# Editing a nanobody against a DUF4242 protein

The target is a DUF4242 domain-containing protein from a Chloroflexota bacterium, and the sequence used may be just one domain of it.

Target: MPMFLDHHKIVPPPAMVEESRKAIKAGAKSPQGVKGVNGFYSSTESWCLTEAPNAKAVHDYHDAMGIKMGPGDVTEVKSIV

Starting nanobody: QVQLVESGGGLVQPGGSLRLSCAASGSIFSKSIMGWYRQAPGKQRELVAHILPTGRTYYADSVKGRFTISRDNAKNTVYLQMNSLKPEDTAVYYCNEIDAEYAPFGIFGGPNFGSWGQGTQVTVSS

Folding the sequences together gives this model.
Amino acid sequence: MPMFLDHHKIVPPPAMVEESRKAIKAGAKSPQGVKGVNGFYSSTESWCLTEAPNAKAVHDYHDAMGIKMGPGDVTEVKSIV
Amino acid sequence: QVQLVESGGGLVQPGGSLRLSCAASGSIFSKSIMGWYRQAPGKQRELVAHILPTGRTYYADSVKGRFTISRDNAKNTVYLQMNSLKPEDTAVYYCNEIDAEYAPFGIFGGPNFGSWGQGTQVTVSS
């Protein structure tokens, strides 16, 4: 299943990090079929790595949540590991 | 601290209607994504509906055309009008609040993402 990396200029609070960890370990899927693989954050930004049927599913999640995403904000990626 | 109090649950016959309410405090309600989720015994919590700060709505396919989510920013309250109720709608219904700024992290779909009420029981039975 393809993987996607999306980028946001926000940093998750500690409680959100913990909830994301639990959801990833549980294999949770969104209604759009997006499944979390991992997340990354710096002091100012964050990145979400997901599996999804296609980029549209990732964009549909963001659209459903009212998050504006441009065409370049969601990138299909392959993992070295 | 965000606090959410659901009300309006109860026992109703198939084909009946209920209106759920969720009063919010401790948040900037006008900037919140408000939602209703439900959890039936032995099932995962599932999204029923949510409404964005803009008023745009989203519904699960299983409730489209039967349920309506709405919000009253002056009263810091979100509603779920449930019509044409079926036995499969039986569940505990939970109100959910998400600061829209942090919505990207909900992509992981965790069961505790955002703030949650204690739930109100809806039972549809003849």
């Amino acid at each position: 299943m393809p993987m996607f990396l999306d980028h946001h200029k926000i940093v998750p609070p500690p409680a959100m990090v913990e909830e994301s960890r639990k959801a990833i370990k549980a294999g949770a899927k969104s209604p759009q079929g997006v499944k979390g693989v991992n997340g990354f954050y710096s002091s100012t930004e964050s990145w979400c790595l997901t599996e999804a049927p296609n980029a549209k599913a990732v964009h549909d999640y963001h659209d459903a949540m009212g998050i504006k995403m441009g065409p370049g904000d969601v990138t299909e990626v392959k993992s070295i590991v | 601290q965000v606090q959410l109090v659901e009300s309006g649950g109860g026992l109703v016959q198939p084909g009946g209607s209920l209106r759920l309410s969720c009063a919010a405090s401790g948040s900037i309600f006008s900037k919140s994504i408000m939602g209703w989720y439900r959890q039936a015994p032995g099932k995962q919590r599932e999204l029923v509906a949510h409404i964005l700060p803009t008023g745009r709505t989203y519904y699960a396919d299983s409730v489209k055309g039967r349920f309506t989510i709405s919000r009253d920013n002056a009263k810091n309250t979100v509603y779920l009008q449930m019509n044409s109720l079926k036995p499969e709608d039986t569940a505990v219904y939970y109100c959910n609040e998400i600061d829209a700024e942090y919505a990207p992290f909900g992509i992981f779909g965790g069961p505790n993402f955002g703030s949650w009420g204690q739930g109100t029981q809806v039972t549809v039975s003849s």

The site spans strands, helices and loops, with greasy side chains such as the target's Ile10, Met16, Tyr61 and Met65 among polar ones. The nanobody reaches it mainly through its CDR2 and CDR3 loops. Numbering is sequential along each chain, not an antibody scheme.

Every structure here, and every verdict on whether binding rises, falls or holds, is computed rather than measured. Each round edits the baseline, the best nanobody so far.

## Round 1: Y102R

Variant Y102R is predicted to be strongly affinity-lowering. In CDR3, Tyr102 rests against the target's Pro13 and Met16. The variant cannot be placed reliably, but a flexible, charged arginine is plausibly a poor substitute for a flat ring on this nonpolar patch.

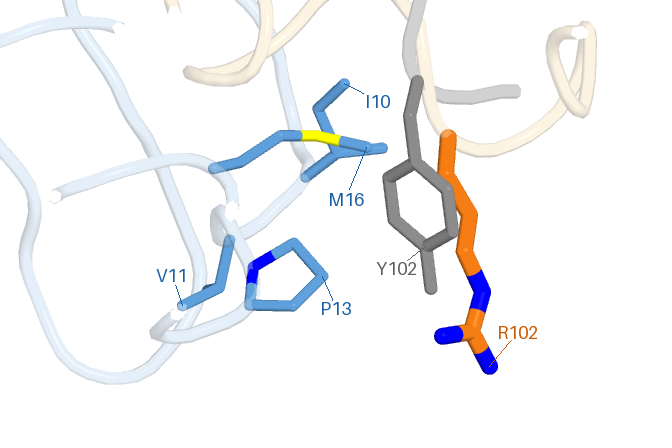
Y102R, laid onto the baseline pose near target Ile10, Pro13 and Met16, with the old side chain gray, the new one orange and target residues blue. Each close-up shows one of several predicted models, with close polar atoms joined by dashes; some don't hold up in repeat predictions, and the text doesn't count them.

## Round 2: G106P

The G106P variant's predicted binding falls far short of the baseline. CDR3's Gly106 makes a backbone hydrogen bond to the target's Tyr61. Proline lacks an amide hydrogen and restricts the backbone, which may disrupt this stretch, though the new pose is uncertain.

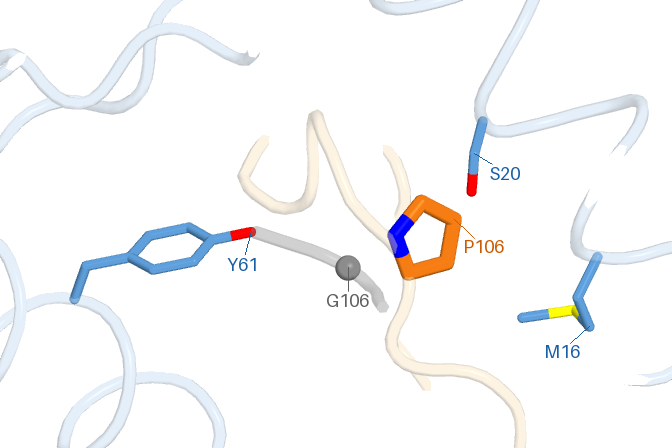
G106P with target Met16, Ser20 and Tyr61.

## Round 3: N112A

N112A is a large predicted loss for binding, and leaves no trustworthy pose. Asn112, in CDR3, only brushes the target's Glu19, so its contacts don't explain the drop.

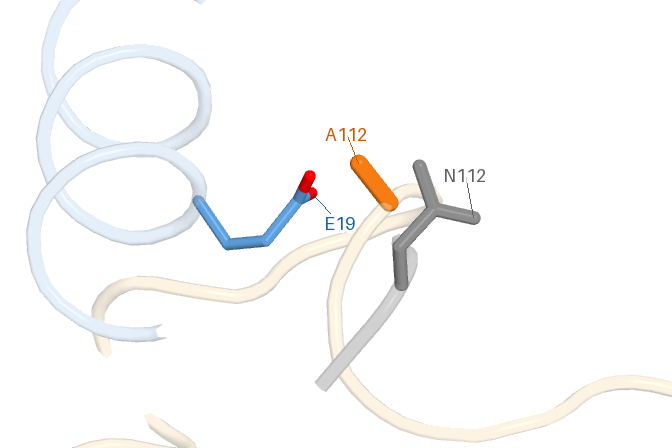
N112A beside target Glu19.

## Round 4: L52D

Our model suggests that L52D severely hinders recognition of the target. CDR2's Leu52 lies against the target's Met65 and Gly66. No clear pose emerges, but aspartate would put a charge where a greasy side chain seems to fit.

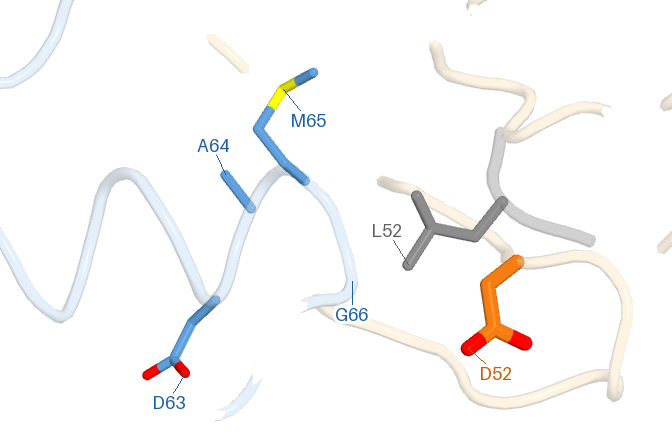
L52D with target Asp63 through Gly66.

## Round 5: F108Y

F108Y is classed as sharply lowering predicted affinity. CDR3's Phe108 nestles among the target's Ser20, Ile24, Gly36, Asn38 and Cys48. Tyrosine adds only a hydroxyl, yet the pose becomes unreliable, suggesting little tolerance for extra length or polarity.

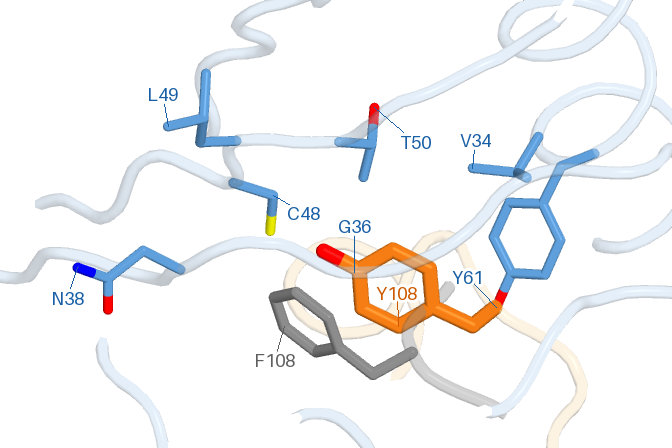
F108Y, laid onto the baseline pose near target Gly36, Asn38 and Cys48.

## Round 6: A103S+G106D+N112D

In modelled binding, A103S+G106D+N112D badly underperforms the baseline. In CDR3, Ala103 touches the target's Met65 and Ile67 and, like Gly106, hydrogen-bonds to target Tyr61 through its backbone. Added polarity may upset this arrangement, but with an uncertain pose and Asn112 also changed, no single edit can be blamed.

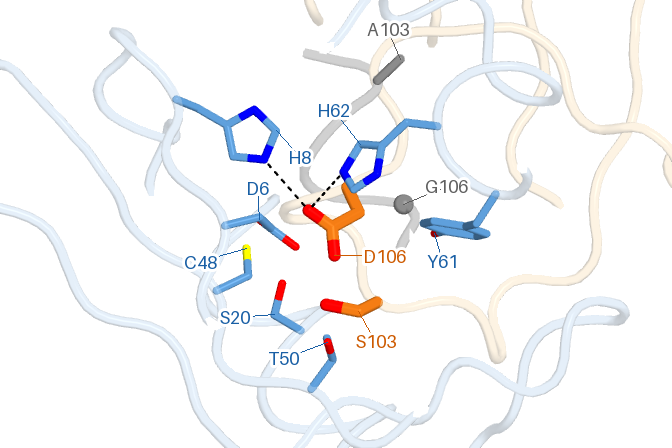
G106D and A103S with target His8, Tyr61 and His62.

## Round 7: F108L

F108L is a large predicted gain for binding and becomes the baseline. Leucine keeps contact with the target's Ser20, Asn38 and Cys48 while giving up Ile24 and Gly36, and the nanobody's His50 now reaches target Met65. Given tyrosine's result, a smaller nonpolar side chain may let the loop settle more comfortably.

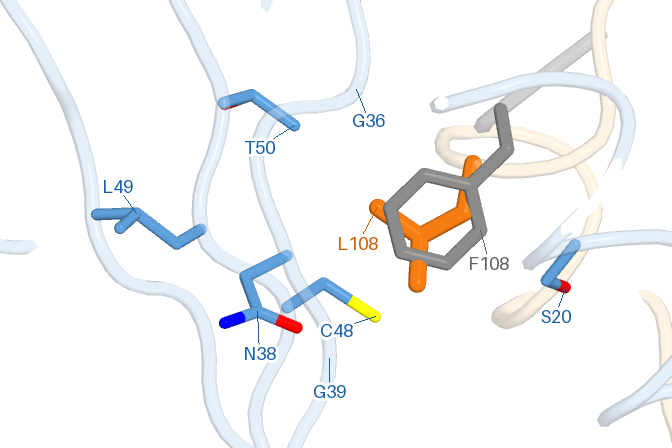
F108L among target Ser20, Asn38 and Cys48.

## Round 8: I33T+G106L+G110K

The model suggests that I33T+G106L+G110K greatly impairs recognition, leaving the pose unresolved. CDR1's Ile33 leans on the target's Met65, and threonine offers less greasy surface. In CDR3, Gly106 bonds to target Tyr61 and Gly110 skims target Ala23 and Ala28, so bulk at either could crowd the loop.

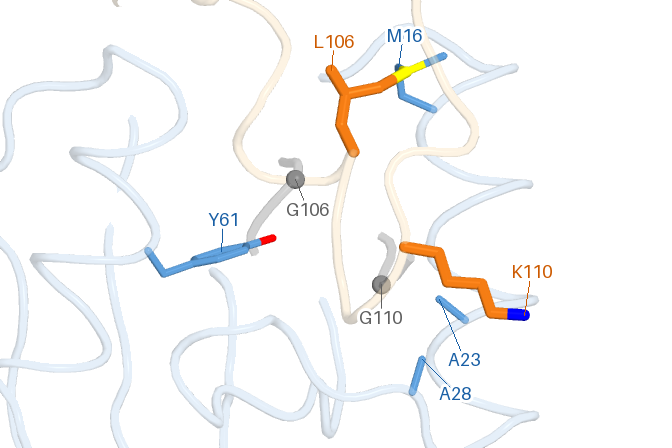
G106L and G110K with target Ala23, Ala28 and Tyr61.

## Round 9: L52F+P104L+N112K

Variant L52F+P104L+N112K is predicted to be heavily affinity-lowering, with no dependable pose. Leu52 meets the target's Met65, CDR3's Pro104 meets target His8 and Ile67, and Asn112 has no lasting partner. Losing proline's rigidity or enlarging Leu52 could hurt, but the effects cannot be separated.

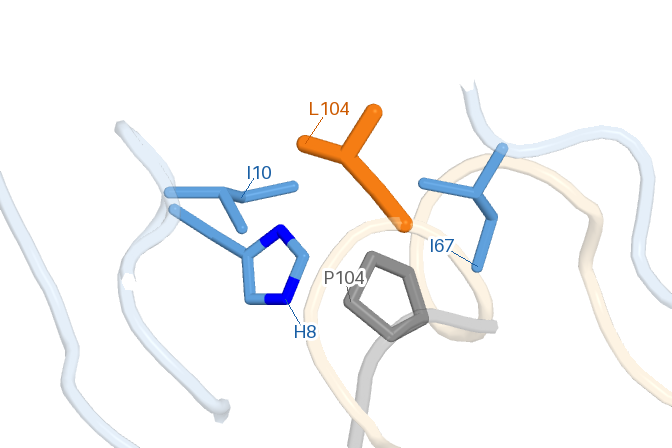
P104L, laid onto the baseline pose near target His8, Ile10 and Ile67.

## Round 10: R56L+Y58V+I107K

The R56L+Y58V+I107K variant's predicted binding outperforms the baseline, and all three edits carry forward. CDR3's Ile107 lay against the target's Val34, Cys48, Thr50 and Tyr61. Lysine keeps that packing and adds a salt bridge to target Asp6 and hydrogen bonds to His8 and His62, while its backbone bond moves from Tyr61 to Gly36. A greasy stem with a charged tip seems well matched to this pocket.

In CDR2, Arg56's faint contact with target Asp63 disappears, and Val58 keeps Ala64 but loses tyrosine's hydrogen bond to Asp63. The nanobody's Ala103 also leaves target Ile67. Lysine is the tempting explanation, but the gain belongs to the trio.

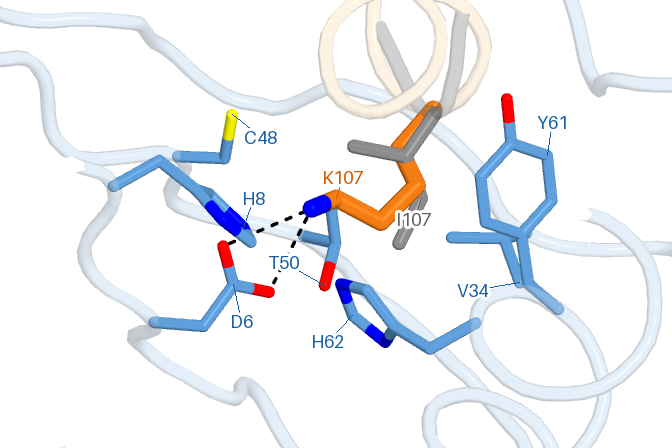
I107K among target Asp6, His8, Tyr61 and His62.

## Round 11: I33L+I98L+L108E

I33L+I98L+L108E is a steep predicted loss for binding, and its pose is in doubt. Ile33 and CDR3's Ile98 both touch the target's Met65, while Leu108 touches target Cys48. Burying glutamate's charge looks costly, although the two changes in shape may also contribute.

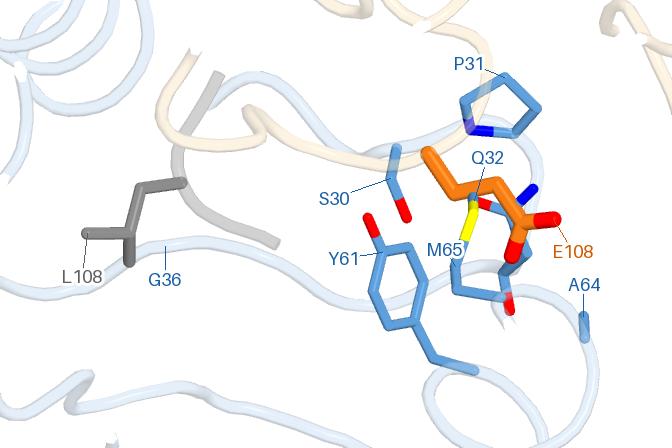
L108E, laid onto the baseline pose with target Pro31, Gly36 and Tyr61.

## Round 12: E101Y+F105I+G106K

Our model suggests that E101Y+F105I+G106K strongly hinders recognition, and cannot settle on a pose. In CDR3, Glu101 touches the target's Ile10, and Phe105 spreads across target Ile10, Val11, Pro12, Met16 and Ser46. Isoleucine may cover less of that patch, and lysine adds bulk where Gly106 meets target Tyr61.

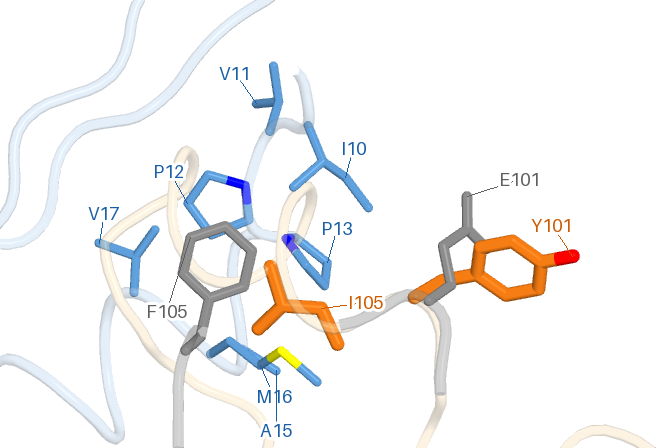
F105I and E101Y, laid onto the baseline pose near target Ile10, Pro12 and Met16.

## Round 13: G110S

G110S is rated as markedly lowering predicted affinity. Gly110 passes lightly over the target's Ala23 and the loop from Ala28 to Pro31. The variant's pose is unclear, but even a small side chain may cost clearance or a backbone shape that favors glycine.

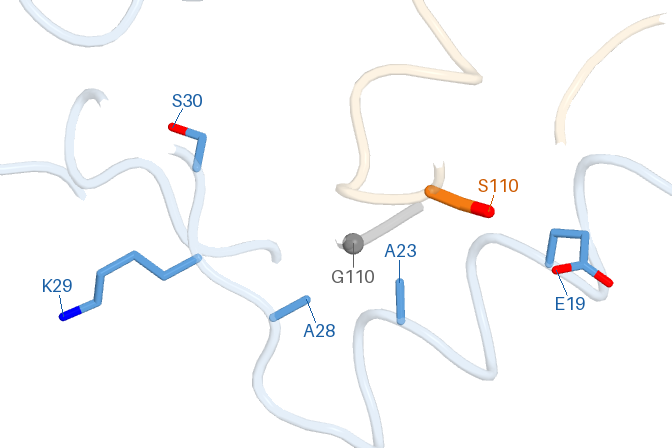
G110S near target Ala23, Ala28 and Ser30.

## Round 14: A103V+F105L+F113Y

Predicted binding for A103V+F105L+F113Y trails the baseline by a wide margin, without a convincing pose. Valine adds branching beside the target's Met65, leucine removes Phe105's broad ring, and tyrosine adds a hydroxyl where CDR3's Phe113 meets target Met16. Any of these could disturb a close fit.

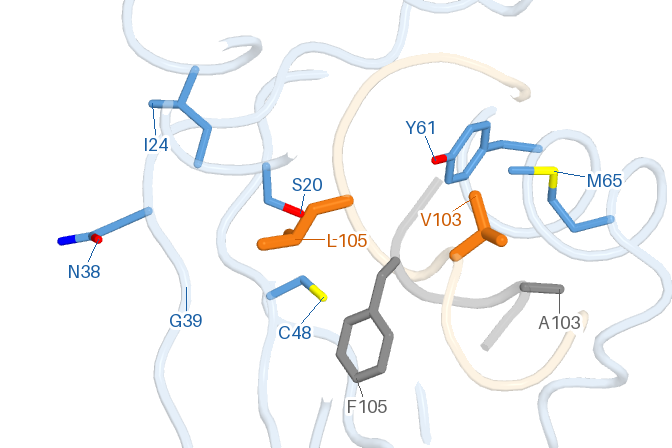
F105L and A103V with target Cys48, Tyr61 and Met65.

## Round 15: A103M

A103M is a major predicted loss for binding. Ala103 sits against the target's Met65 with its backbone bonded to Tyr61. The new pose is unreliable, but the result, alongside the serine and valine variants, suggests room for little beyond a methyl group.

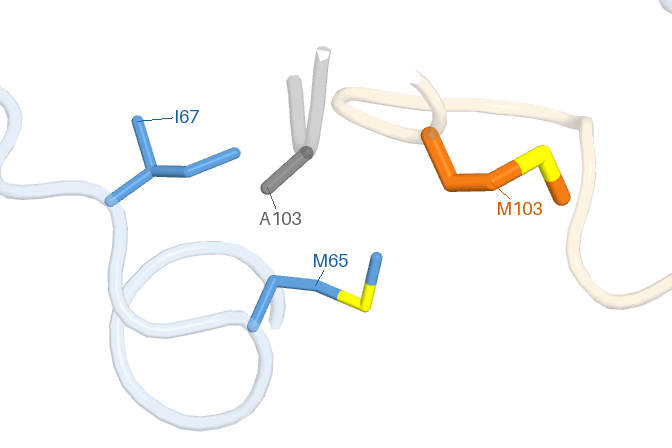
A103M beside target Met65 and Ile67.

## Round 16: L52N+I98T+G114L

The model suggests that L52N+I98T+G114L substantially weakens recognition. Asn52 only grazes the target's Met65 and Gly66, Thr98 loses Met65, and CDR3's position 114 still has no steady partner. The nanobody's Lys107 also loses its bonds to target His8 and Gly36, though it gains one to Tyr61. Thinner nonpolar cover on Met65 is a plausible cause.

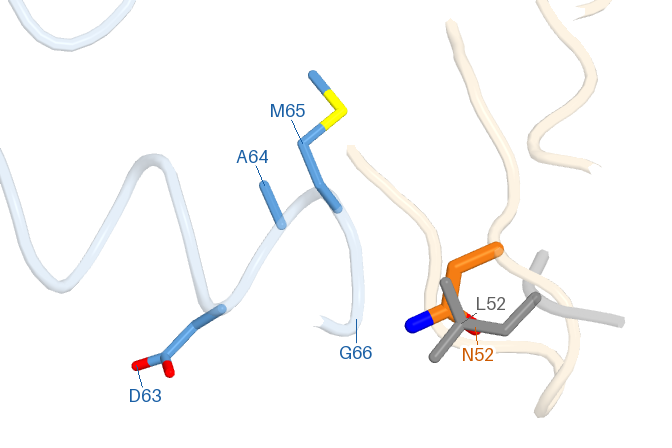
L52N with target Asp63 through Gly66.

## Round 17: K107N

Variant K107N is predicted to be strongly affinity-lowering. Asparagine touches only the target's Val34 and Tyr61, losing the Asp6 salt bridge, the histidine hydrogen bonds and the packing against Cys48 and Thr50. It appears too short and polar to fill the pocket as isoleucine does, or to reach lysine's partners.

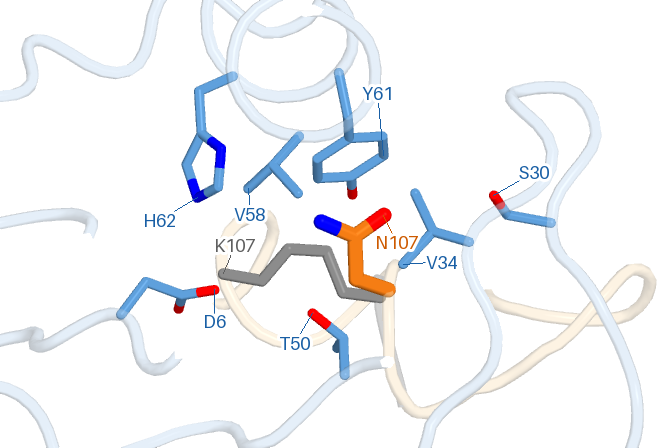
K107N among target Asp6, Val34, Tyr61 and His62.

## Round 18: I98F+E101K+G114A

The I98F+E101K+G114A variant's modelled binding greatly underperforms the baseline. Phe98 still touches the target's Met65, Lys101 still touches target Ile10, and Ala114 makes no stable contact. Elsewhere, the nanobody's Lys107 loses target His8 and its Tyr37 loses target Pro31, while other contacts form. These shifts don't clearly explain so large a drop.

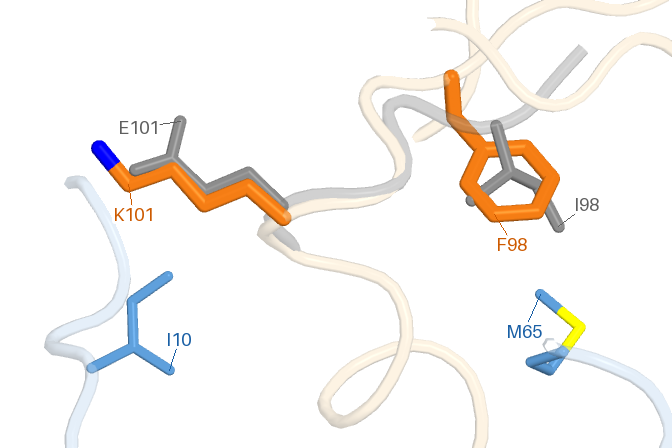
I98F and E101K with target Ile10 and Met65.

## The resulting design

The best design comes from round 10 and carries R56L+Y58V+I107K+F108L. It is predicted to bind far better than the start, with a confidently modelled interface.

Final nanobody: QVQLVESGGGLVQPGGSLRLSCAASGSIFSKSIMGWYRQAPGKQRELVAHILPTGLTVYADSVKGRFTISRDNAKNTVYLQMNSLKPEDTAVYYCNEIDAEYAPFGKLGGPNFGSWGQGTQVTVSS

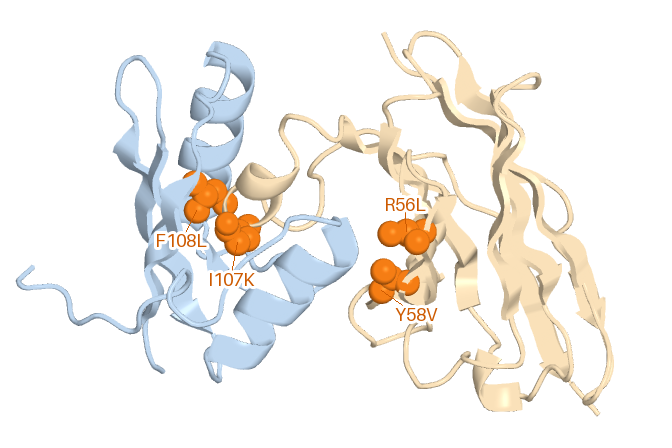
The final complex, with the target pale blue, the nanobody pale orange and side chains that differ from the start as orange spheres.

## What this target wants

The predictions favor an interface carried by CDR3. At nanobody position 107, they favor lysine, long enough to lie along the target's Val34 and Tyr61 and reach Asp6, His8 and His62. Position 108 does best with leucine, compact and nonpolar against target Cys48.

Around them, the favored designs keep the rings of Tyr102, Phe105 and Phe113 on the target's Ile10 to Met16 patch, and Pro104 against target His8 and Ile67. Ala103 and Gly106 stay small, their backbones bonded to target Tyr61. The nanobody's Ile33, Leu52 and Ile98 supply aliphatic cover for target Met65. The evidence for positions 33, 98, 104, 105 and 113 is weaker, since they changed only in combinations.

The predictions disfavor charge at positions 52 and 102, added polarity at 108, asparagine at 107 and bulk at 103, 106 or 110. Even light contact is no guarantee of freedom: single edits at Gly110 and Asn112 both bring large predicted losses.